The target is an archaeal proteasome assembly chaperone family protein: MIRGDTMEIVLEGKIKGKPKLIEGFPGLGLVGTIATEFLIEQLKAKPIGSITGSEIPPLVAVHDNKLVKPIGLFYAEKQNLLILHVISGIPGAENKIADLLVQKIKQWNVSEIISVESVAAPLLKKETKEGKGYYYCNNASCKKKMKALGLDELKEGIIMGVTGALMLKAKKLPLTCIFAETHTKLPDSKAAAKIIEVLNGYLDLKIDVKPLLKSAEEFEHKIKNLIQKATQASKTKDKKKLSYVG

The starting binder is a nanobody: EVQLVESGGGLVQPGGSLRLSCAASGRTISTYFLAWYRQAPGKGRELVAGISSAGATLYADSVKGRFTISRDNAKNTLYLQMNSLRPEDTAVYYCAALRFYSFAIIGFDPELFDYWGQGTLVTVSS

Backbone model:
């Protein structure tokens, strides 16, 4: 295999059969990245791989004496959860990433993909409920659970990114999408906490969201800094394309 | 560092057609979510149509069936084909671009868009 010509994930450990895969890409409010980071911390998930390939920026960050990869895979053994944590997406590679995930889902016998995302919605009057959530499910069991958790079905809209690509490509695999409303481009830990609360009910996890809410400013600062480093590396790569003056 | 420039506005009779263009420079916008907004005198900006990087479209109810949004990534250009024009379509039309790619959209907040054009005037009158 020629290194750097293909996008791949290699497992660096053993997993149990029929795991569920949770993925969250950075987007509006950084909700997916914040939610998966908090989930990894609370479940003490261990790194078990990463997405590699020529399209991935050749960088790693060091945070608390640990390597932080742009797109890392983590495993929470007790819950049998695979968690894809993404600091930096790759604009234009969404279909390639979705194809890779579908391939690995089959290879690893993943029982369900759970996508966590933000949703942009019209601003409503301030007396409405905090942090509205939406769902998309391709099976009746998921729909029943999500209704009981108080989420509205996402009936109309545009879904962009790897989640949208997965919806088109993973027709026969159970796919669950959880969307938390956000109204800011800045990191939104409250929307991320909504994602965690839904996952608690959906997967019977018992994660306390209070640390996320109490430390929101500090946590958001850490995530923003990591993304800025990844963004700077991407801009350097783009400038190399433009450095030649003919 | 994206600059957006609209063109194709003008005076047109009711029932007529116009094609608006929005040329982008400075950076390719092939991965951006793109939209047309309009602003009539004395009113706020309202969404007309949006198109994702993958070609999925949304339209305001008031223009469905009459307007078609499209994009040509090779030309780095966004289009709005406006047919069966009405006097209430009179407005300044703006091109907008948003580079955040991983989220859902069920409604539109103009504050989320990163780049805006200067606008092109469309007047529909006898």
């Amino acid at each position: 295999m020629i290194r750097g010509d293909t996008m791949e994930i290699v497992l660096e450990g053993k997993i149990k059969g029929k795991p569920k895969l949770i993925e969250g890409f950075p987007g509006l409010g950084l909700v997916g990245t914040i939610a998966t980071e908090f989930l990894i911390e609370q479940l003490k998930a261990k790194p078990i791989g990463s997405i590699t390939g020529s399209e991935i920026p050749p960088l790693v960050a060091v945070h608390d004496n640990k390597l932080v990869k742009p797109i890392g895979l983590f495993y929470a053994e007790k819950q049998n959860l695979l968690i894809l944590h993404v600091i930096s997406g790759i604009p234009g590679a969404e279909n390639k990433i979705a194809d890779l995930l579908v391939q690995k889902i089959k290879q690893w016998n993943v029982s369900e993909i759970i996508s966590v995302e933000s949703v942009a919605a019209p601003l409503l009057k301030k007396e409405t409920k905090e942090g509205k959530g939406y769902y998309y499910c391709n099976n009746a069991s998921c729909k029943k659970k999500m209704k009981a958790l108080g989420l509205d079905e996402l009936k109309e809209g545009i879904i962009m990114g790897v989640t949208g690509a997965l919806m088109l490509k993973a027709k026969k695999l159970p796919l669950t999408c959880i969307f938390a409303e956000t109204h800011t481009k800045l990191p939104d830990s409250k929307a991320a906490a909504k994602i965690i609360e839904v996952l608690n009910g959906y997967l019977d996890l018992k994660i306390d969201v209070k640390p996320l809410l109490k430390s929101a400013e500090e946590f958001e600062h850490k995530i923003k800094n990591l993304i800025q480093k990844a963004t700077q590396a991407s801009k350097t790569k783009d400038k190399k394309k433009l450095s030649y003056v003919g | 560092e994206v600059q957006l420039v609209e063109s194709g506005g003008g005076l047109v009779q009711p029932g007529g057609s116009l094609r608006l263009s929005c040329a982008a420079s400075g950076r390719t916008i092939s991965t951006y979510f793109l939209a047309w907004y309009r602003q009539a005198p004395g009113k706020g900006r309202e969404l007309v149509a949006g198109i994702s990087s993958a070609g999925a479209t949304l339209y305001a109810d008031s223009v469905k069936g009459r307007f078609t949004i499209s994009r040509d990534n090779a030309k780095n250009t966004l289009y709005l084909q406006m047919n069966s024009l009405r006097p209430e379509d009179t407005a300044v039309y703006y091109c907008a671009a948003l580079r955040f790619y991983s989220f859902a959209i069920i409604g539109f907040d103009p504050e989320l868009f990163d780049y805006w054009g200067q606008g092109t005037l469309v007047t529909v009158s006898s």

The site consists mostly of target loops, including F25 to L28, A120 to L123, E156 to G161 and H183 to K185, around strand residues E117 to V119 and F179. The binder reaches it mainly through CDR3, which holds every position mutated below unless noted. Numbering is sequential along each chain and follows no antibody scheme. All structures, and all gains, losses and ties in binding, are computed rather than measured.

Step 1 makes I105->Q. The binder's isoleucine lies against target M160 and shares a backbone hydrogen bond with target I158. The mutation is predicted to leave the binder binding less tightly, and is dropped. The variant has no reliable pose, but a polar amide is plausibly a poor partner for methionine.

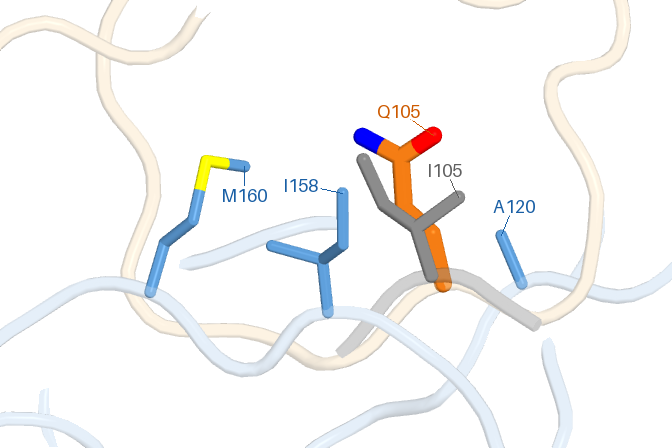
I105->Q near target A120, I158 and M160, with the old side chain gray, the new one orange and target residues blue. Each close-up shows one of several predicted models, with close polar atoms joined by dashes; the text goes by what most predictions agree on, which may be fewer bonds.

Step 2, S102->R, replaces a serine that hydrogen-bonds to target E117. Bearing arginine, the binder is expected to bind less strongly, so serine stays. The new contacts are uncertain. Although a positive charge might complement E117, arginine may be too long for the space.

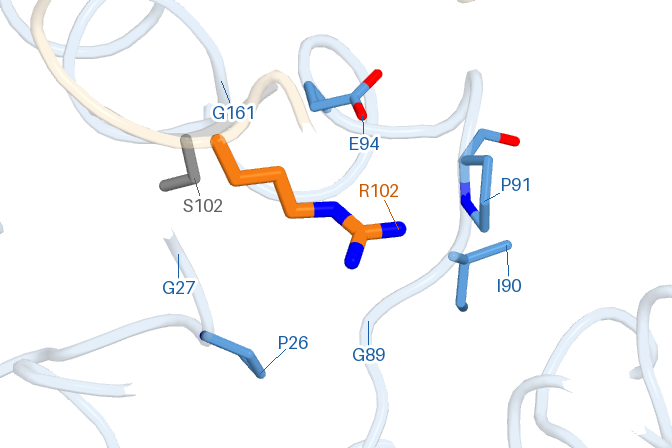
S102->R among target P26, G27, P91, E94 and G161.

Step 3 combines F33->V in CDR1 with L112->R. The phenylalanine touches target I158 and M160, while the leucine touches target L28 and K185 and bonds to K185 through its backbone. With both included, the binder is predicted to underperform the running best, and neither is kept. No dependable pose emerges. Lost nonpolar surface at 33 or a positive charge near K185 could each be responsible.

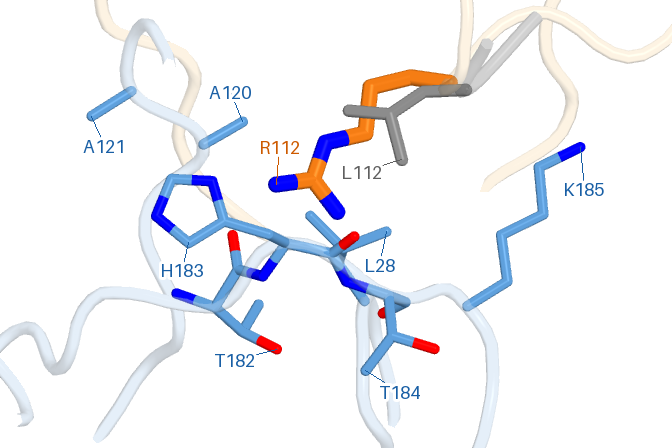
L112->R laid onto the earlier design's pose, near target L28, H183, T184 and K185.

Step 4 tries S102->K, again at the serine bonded to target E117. The binder's modelled hold loosens, and lysine is set aside. Its placement is unresolved, but the agreement with arginine suggests that long, positive side chains fit poorly here.

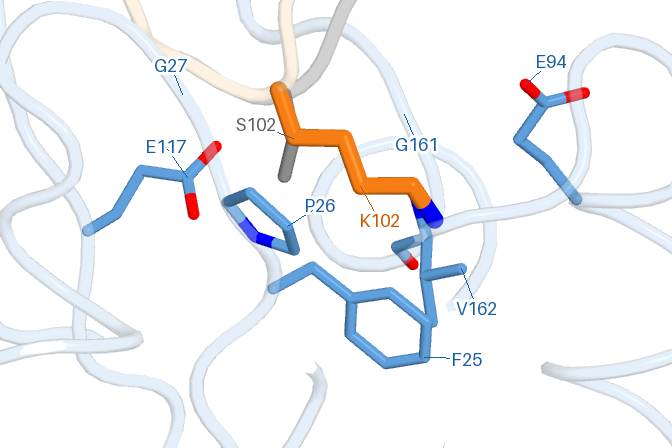
S102->K with target F25, P26, G27, E94 and E117.

Step 5 is A104->I. The alanine rests against target V119 and F179, and its backbone pairs with those of target S118 and A120. In predicted standing, the variant falls below the running best and is dropped. There is no trustworthy pose to inspect, though a bulkier side chain could push the paired backbones apart.

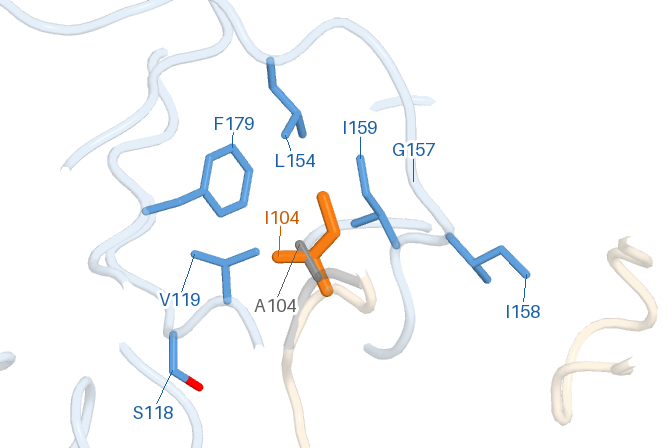
A104->I beside target S118, V119, I159 and F179.

Step 6 makes A104->L at the same contact with target V119 and F179. This is predicted to leave binding weaker, so alanine remains. The pose is again uncertain. Leucine branches farther from the backbone than isoleucine does, so size is a likelier shared problem than branch position.

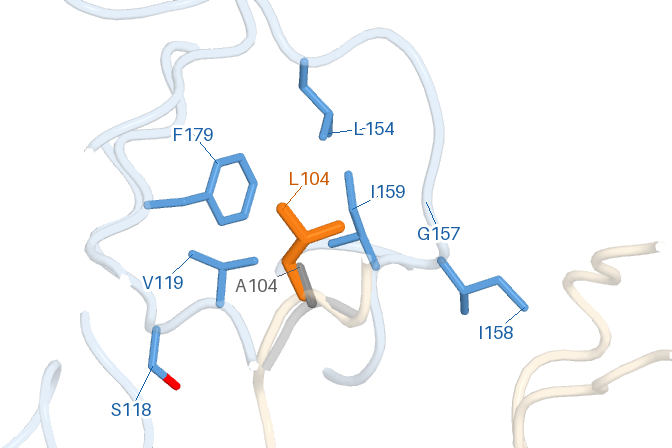
A104->L beside target V119, L154, I159 and F179.

Step 7 pairs F100->L with L112->I. The phenylalanine only grazes target M160, and the leucine contacts target L28 and K185. Bearing both, the binder has about the same predicted strength, and the running best stands. Binder L100 now meets target G27 and L28, while I112 keeps L28 but loses K185. Binder F103 also loses its packing against target L28, S118 and A120, so gains and losses may cancel.

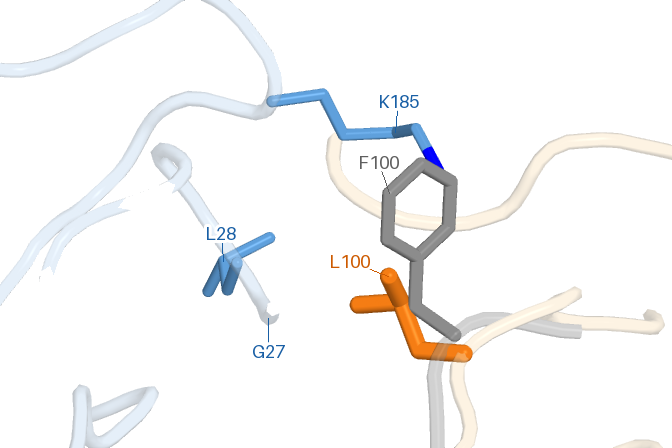
F100->L with target G27, L28 and K185.

Step 8 combines F103->G and I105->V. The phenylalanine touches target L28, S118, A120 and M160, and the isoleucine touches M160. Their backbones bond to M160 and I158, respectively. With this pair, the binder is expected to outbind the running best, and takes its place. Both backbone bonds survive, the ring's contacts disappear, and V105 lies against target A120. Less bulk may let the loop settle more comfortably, though this step cannot apportion the credit.

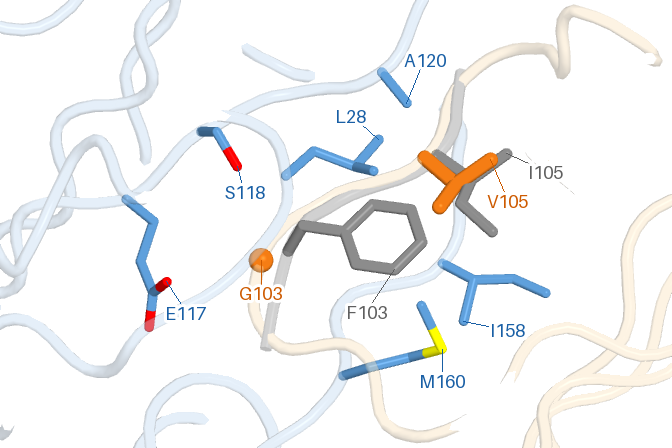
F103->G and I105->V among target L28, S118, A120, I158 and M160.

Step 9 makes Y101->T and S102->V. The tyrosine covers target G27, L28 and M160, and the serine now touches target F25 as well as bonding to E117. The modelled hold stays about level, and the pair is not adopted. T101 forms a backbone bond with target G161, V102 nestles against target F25, P26 and G27, and binder D109 gains target L123 and H183. These contacts may offset the lost ring and E117 bond.

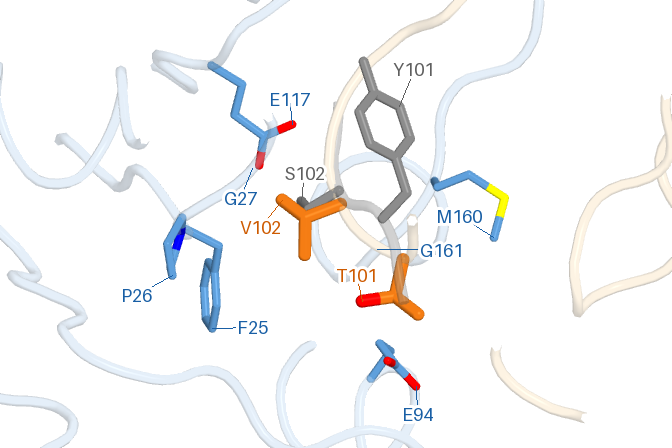
Y101->T and S102->V with target F25, P26, G27, E117 and G161.

Step 10, G103->L, adds a side chain where glycine makes a backbone bond with target M160. The variant's predicted binding ranks below the running best, so glycine stays. Leucine keeps the bond and touches target L28 and M160, while binder F108 gains target I158. These added contacts do not explain the decline. The loop may prefer a backbone shape that glycine adopts more easily, which would also fit step 8.

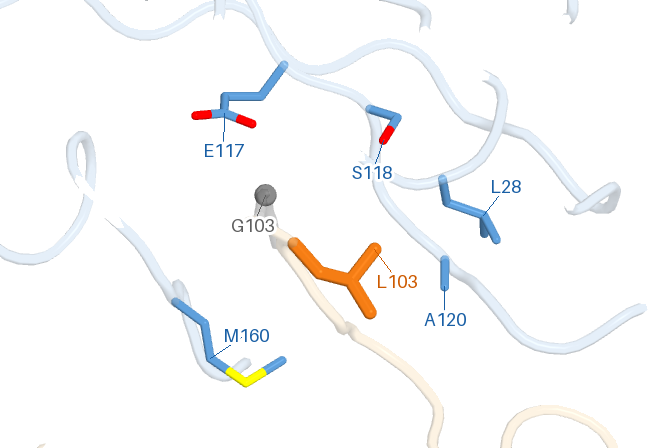
G103->L near target L28, E117 and M160.

Step 11 is L98->F, at a leucine that only brushes target K185. The mutation is predicted to leave binding about as tight, and is not kept. Phenylalanine makes the same marginal contact, and binder S102 loses its contact with target F25. Position 98 is probably too peripheral for this exchange to matter.

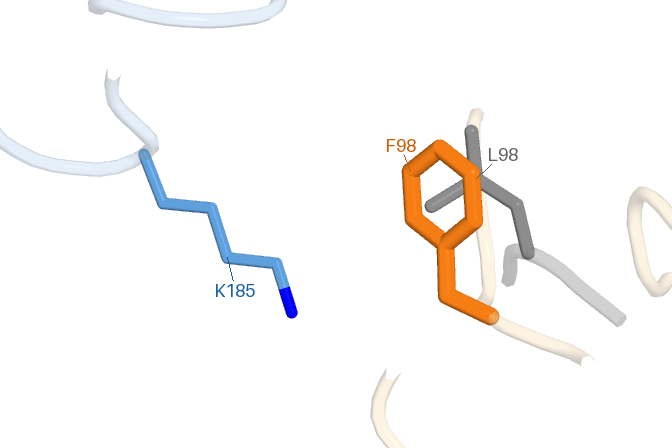
L98->F beside target K185.

Step 12 joins Y101->R to V105->I. The tyrosine lies on target G27, L28 and M160, while the valine touches target A120 and bonds to the I158 backbone. With both included, the binder is expected to track the running best closely, and neither is carried forward. R101 reaches target P91, and I105 keeps the backbone bond while touching M160. Both positions appear to allow some variation, unless opposing effects cancel.

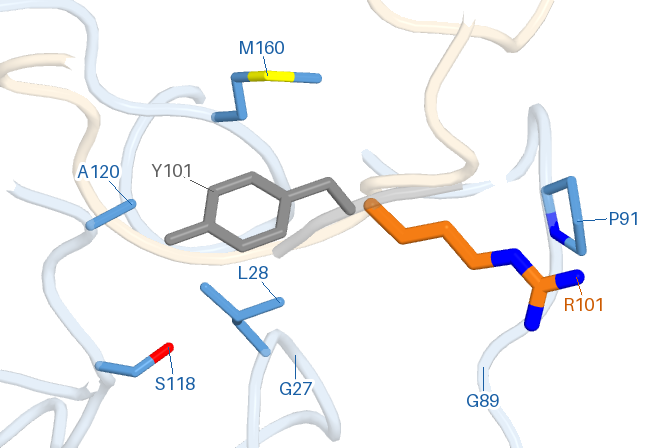
Y101->R with target G27, L28, P91 and M160.

Step 13 makes F100->I, where the ring now has only a glancing contact with target E94. With isoleucine present, the predicted hold tightens, giving a new running best. I100 sits against target L28 and M160, so the likely gain is a nonpolar contact from a previously underused position. Leucine also reaches L28 in step 7, but its different background and partner mutation prevent a direct comparison.

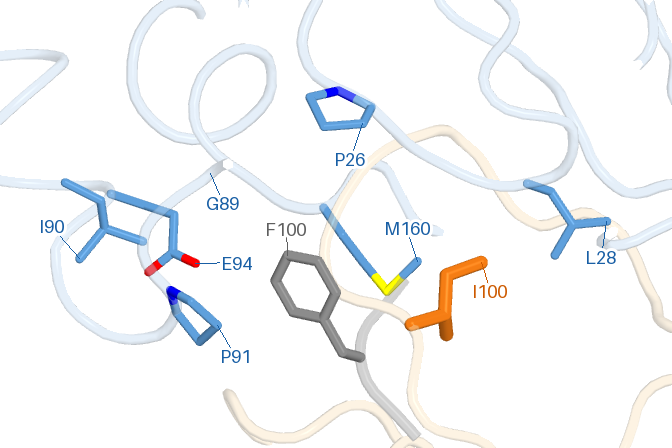
F100->I among target L28, P91, E94 and M160.

Step 14 combines I106->T and F108->G. The isoleucine touches target V119, A121, Y134 and L154 and bonds to the A120 backbone, while the phenylalanine has no consistent target contact. The pair outperforms the running best in predicted binding and is carried forward. T106 gives up the packing but keeps the backbone bond and adds a hydrogen bond to the A120 backbone. G108 skims target A120 to P122. Elsewhere, binder V105 gains target M160 and binder L112 loses target L28. The new hydroxyl, the removal of an idle ring, or both may account for the gain.

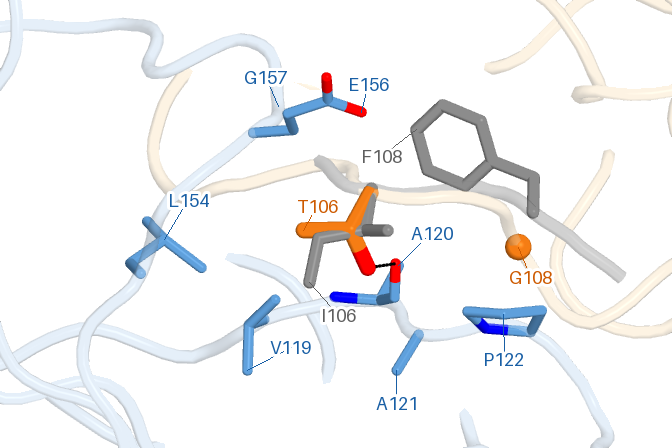
I106->T and F108->G near target V119, A120, A121, P122 and L154.

Step 15, V105->N, replaces a valine that rests on target M160 and bonds to the target I158 backbone. It is predicted to leave the binder binding far less tightly, and is dropped. Asparagine keeps the bond but loses M160, and binder G107 loses its backbone bond to target A120. Together with glutamine in step 1, this suggests that a nonpolar side chain here helps seat the neighboring backbone.

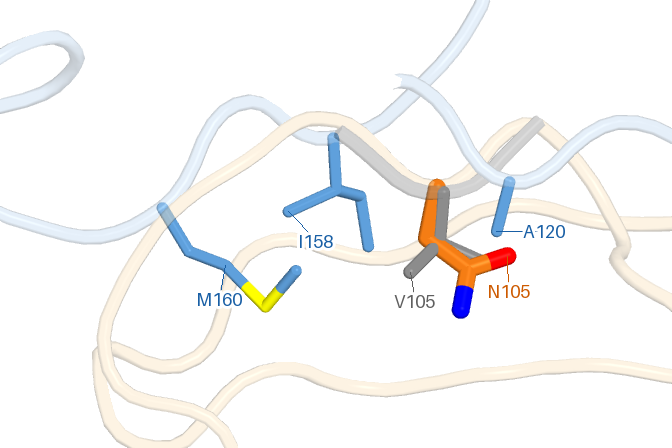
V105->N with target A120, I158 and M160.

Step 16 pairs L58->E in CDR2 with G103->N. The leucine touches target I158, and the glycine backbone now bonds to target E117 and M160. Bearing both, the binder is expected to bind far less strongly, so neither is kept. The variant cannot be placed reliably. A charge against nonpolar I158 and crowding at 103 are both plausible causes.

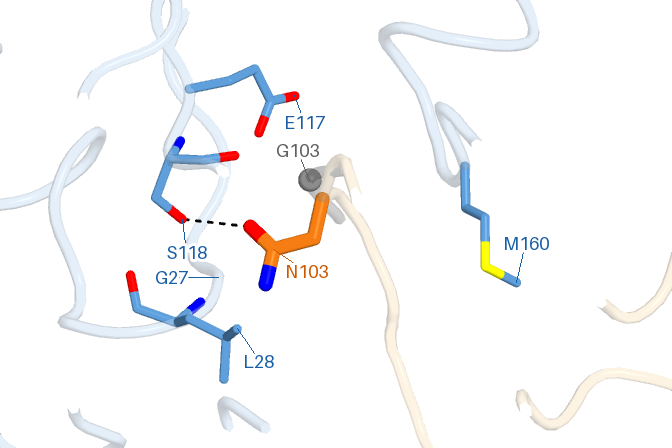
G103->N among target G27, L28, E117, S118 and M160.

Step 17 is G108->P, at the glycine that lightly contacts target A120, A121 and P122. With proline included, the binder is predicted to outbind the running best, and the mutation is kept. P108 rests against target A120, and binder D109 gains a hydrogen bond to the target L123 backbone, although binder F33 loses target I158. Proline probably supplies a compact nonpolar surface while stiffening this part of the loop.

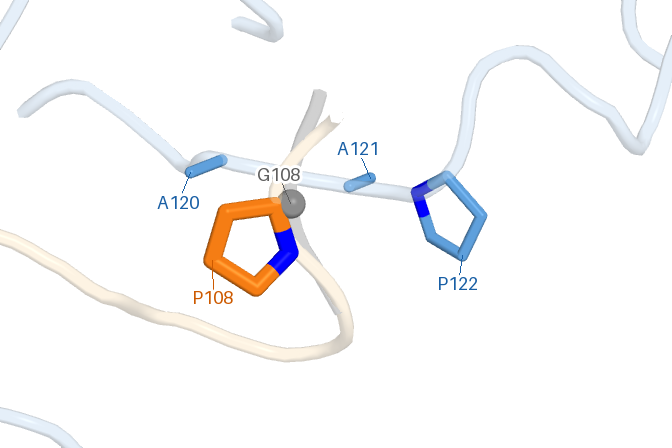
G108->P beside target A120, A121 and P122.

The best design in the series differs from the start by F100->I, F103->G, I105->V, I106->T and F108->P. It ranks far above the start in predicted binding, and its interface is modelled with confidence. Its sequence is: EVQLVESGGGLVQPGGSLRLSCAASGRTISTYFLAWYRQAPGKGRELVAGISSAGATLYADSVKGRFTISRDNAKNTLYLQMNSLRPEDTAVYYCAALRIYSGAVTGPDPELFDYWGQGTLVTVSS

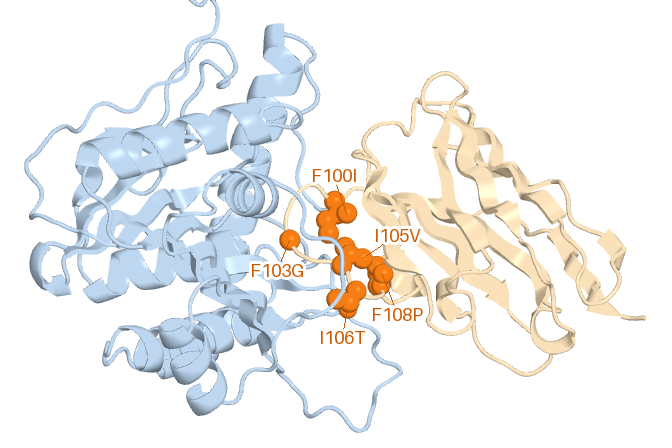
The whole final complex, with the target pale blue, the binder pale orange and side chains that differ from the start as orange spheres.

The predictions favor a CDR3 whose backbone, from 103 to 107, hydrogen-bonds to target S118, A120, I158 and M160, with compact side chains along it. That means glycine at 103, alanine at 104 facing target V119 and F179, and valine or perhaps isoleucine at 105 against M160. Threonine at 106 and proline at 108 both engage target A120, although threonine is never tested alone. Isoleucine is favored at 100, against target L28 and M160, and a small residue at 102, near target F25 and E117. Positions 98 and 101 look more permissive.

Around this core, the best model has binder L58 on target I158, binder L112 along target H183 to K185, and salt bridges from binder K64 and D114 to target E156 and K185, respectively. No step isolates their contributions. The predictions disfavor long positive side chains at 102, added bulk at 103 or 104, and polar amides at 105.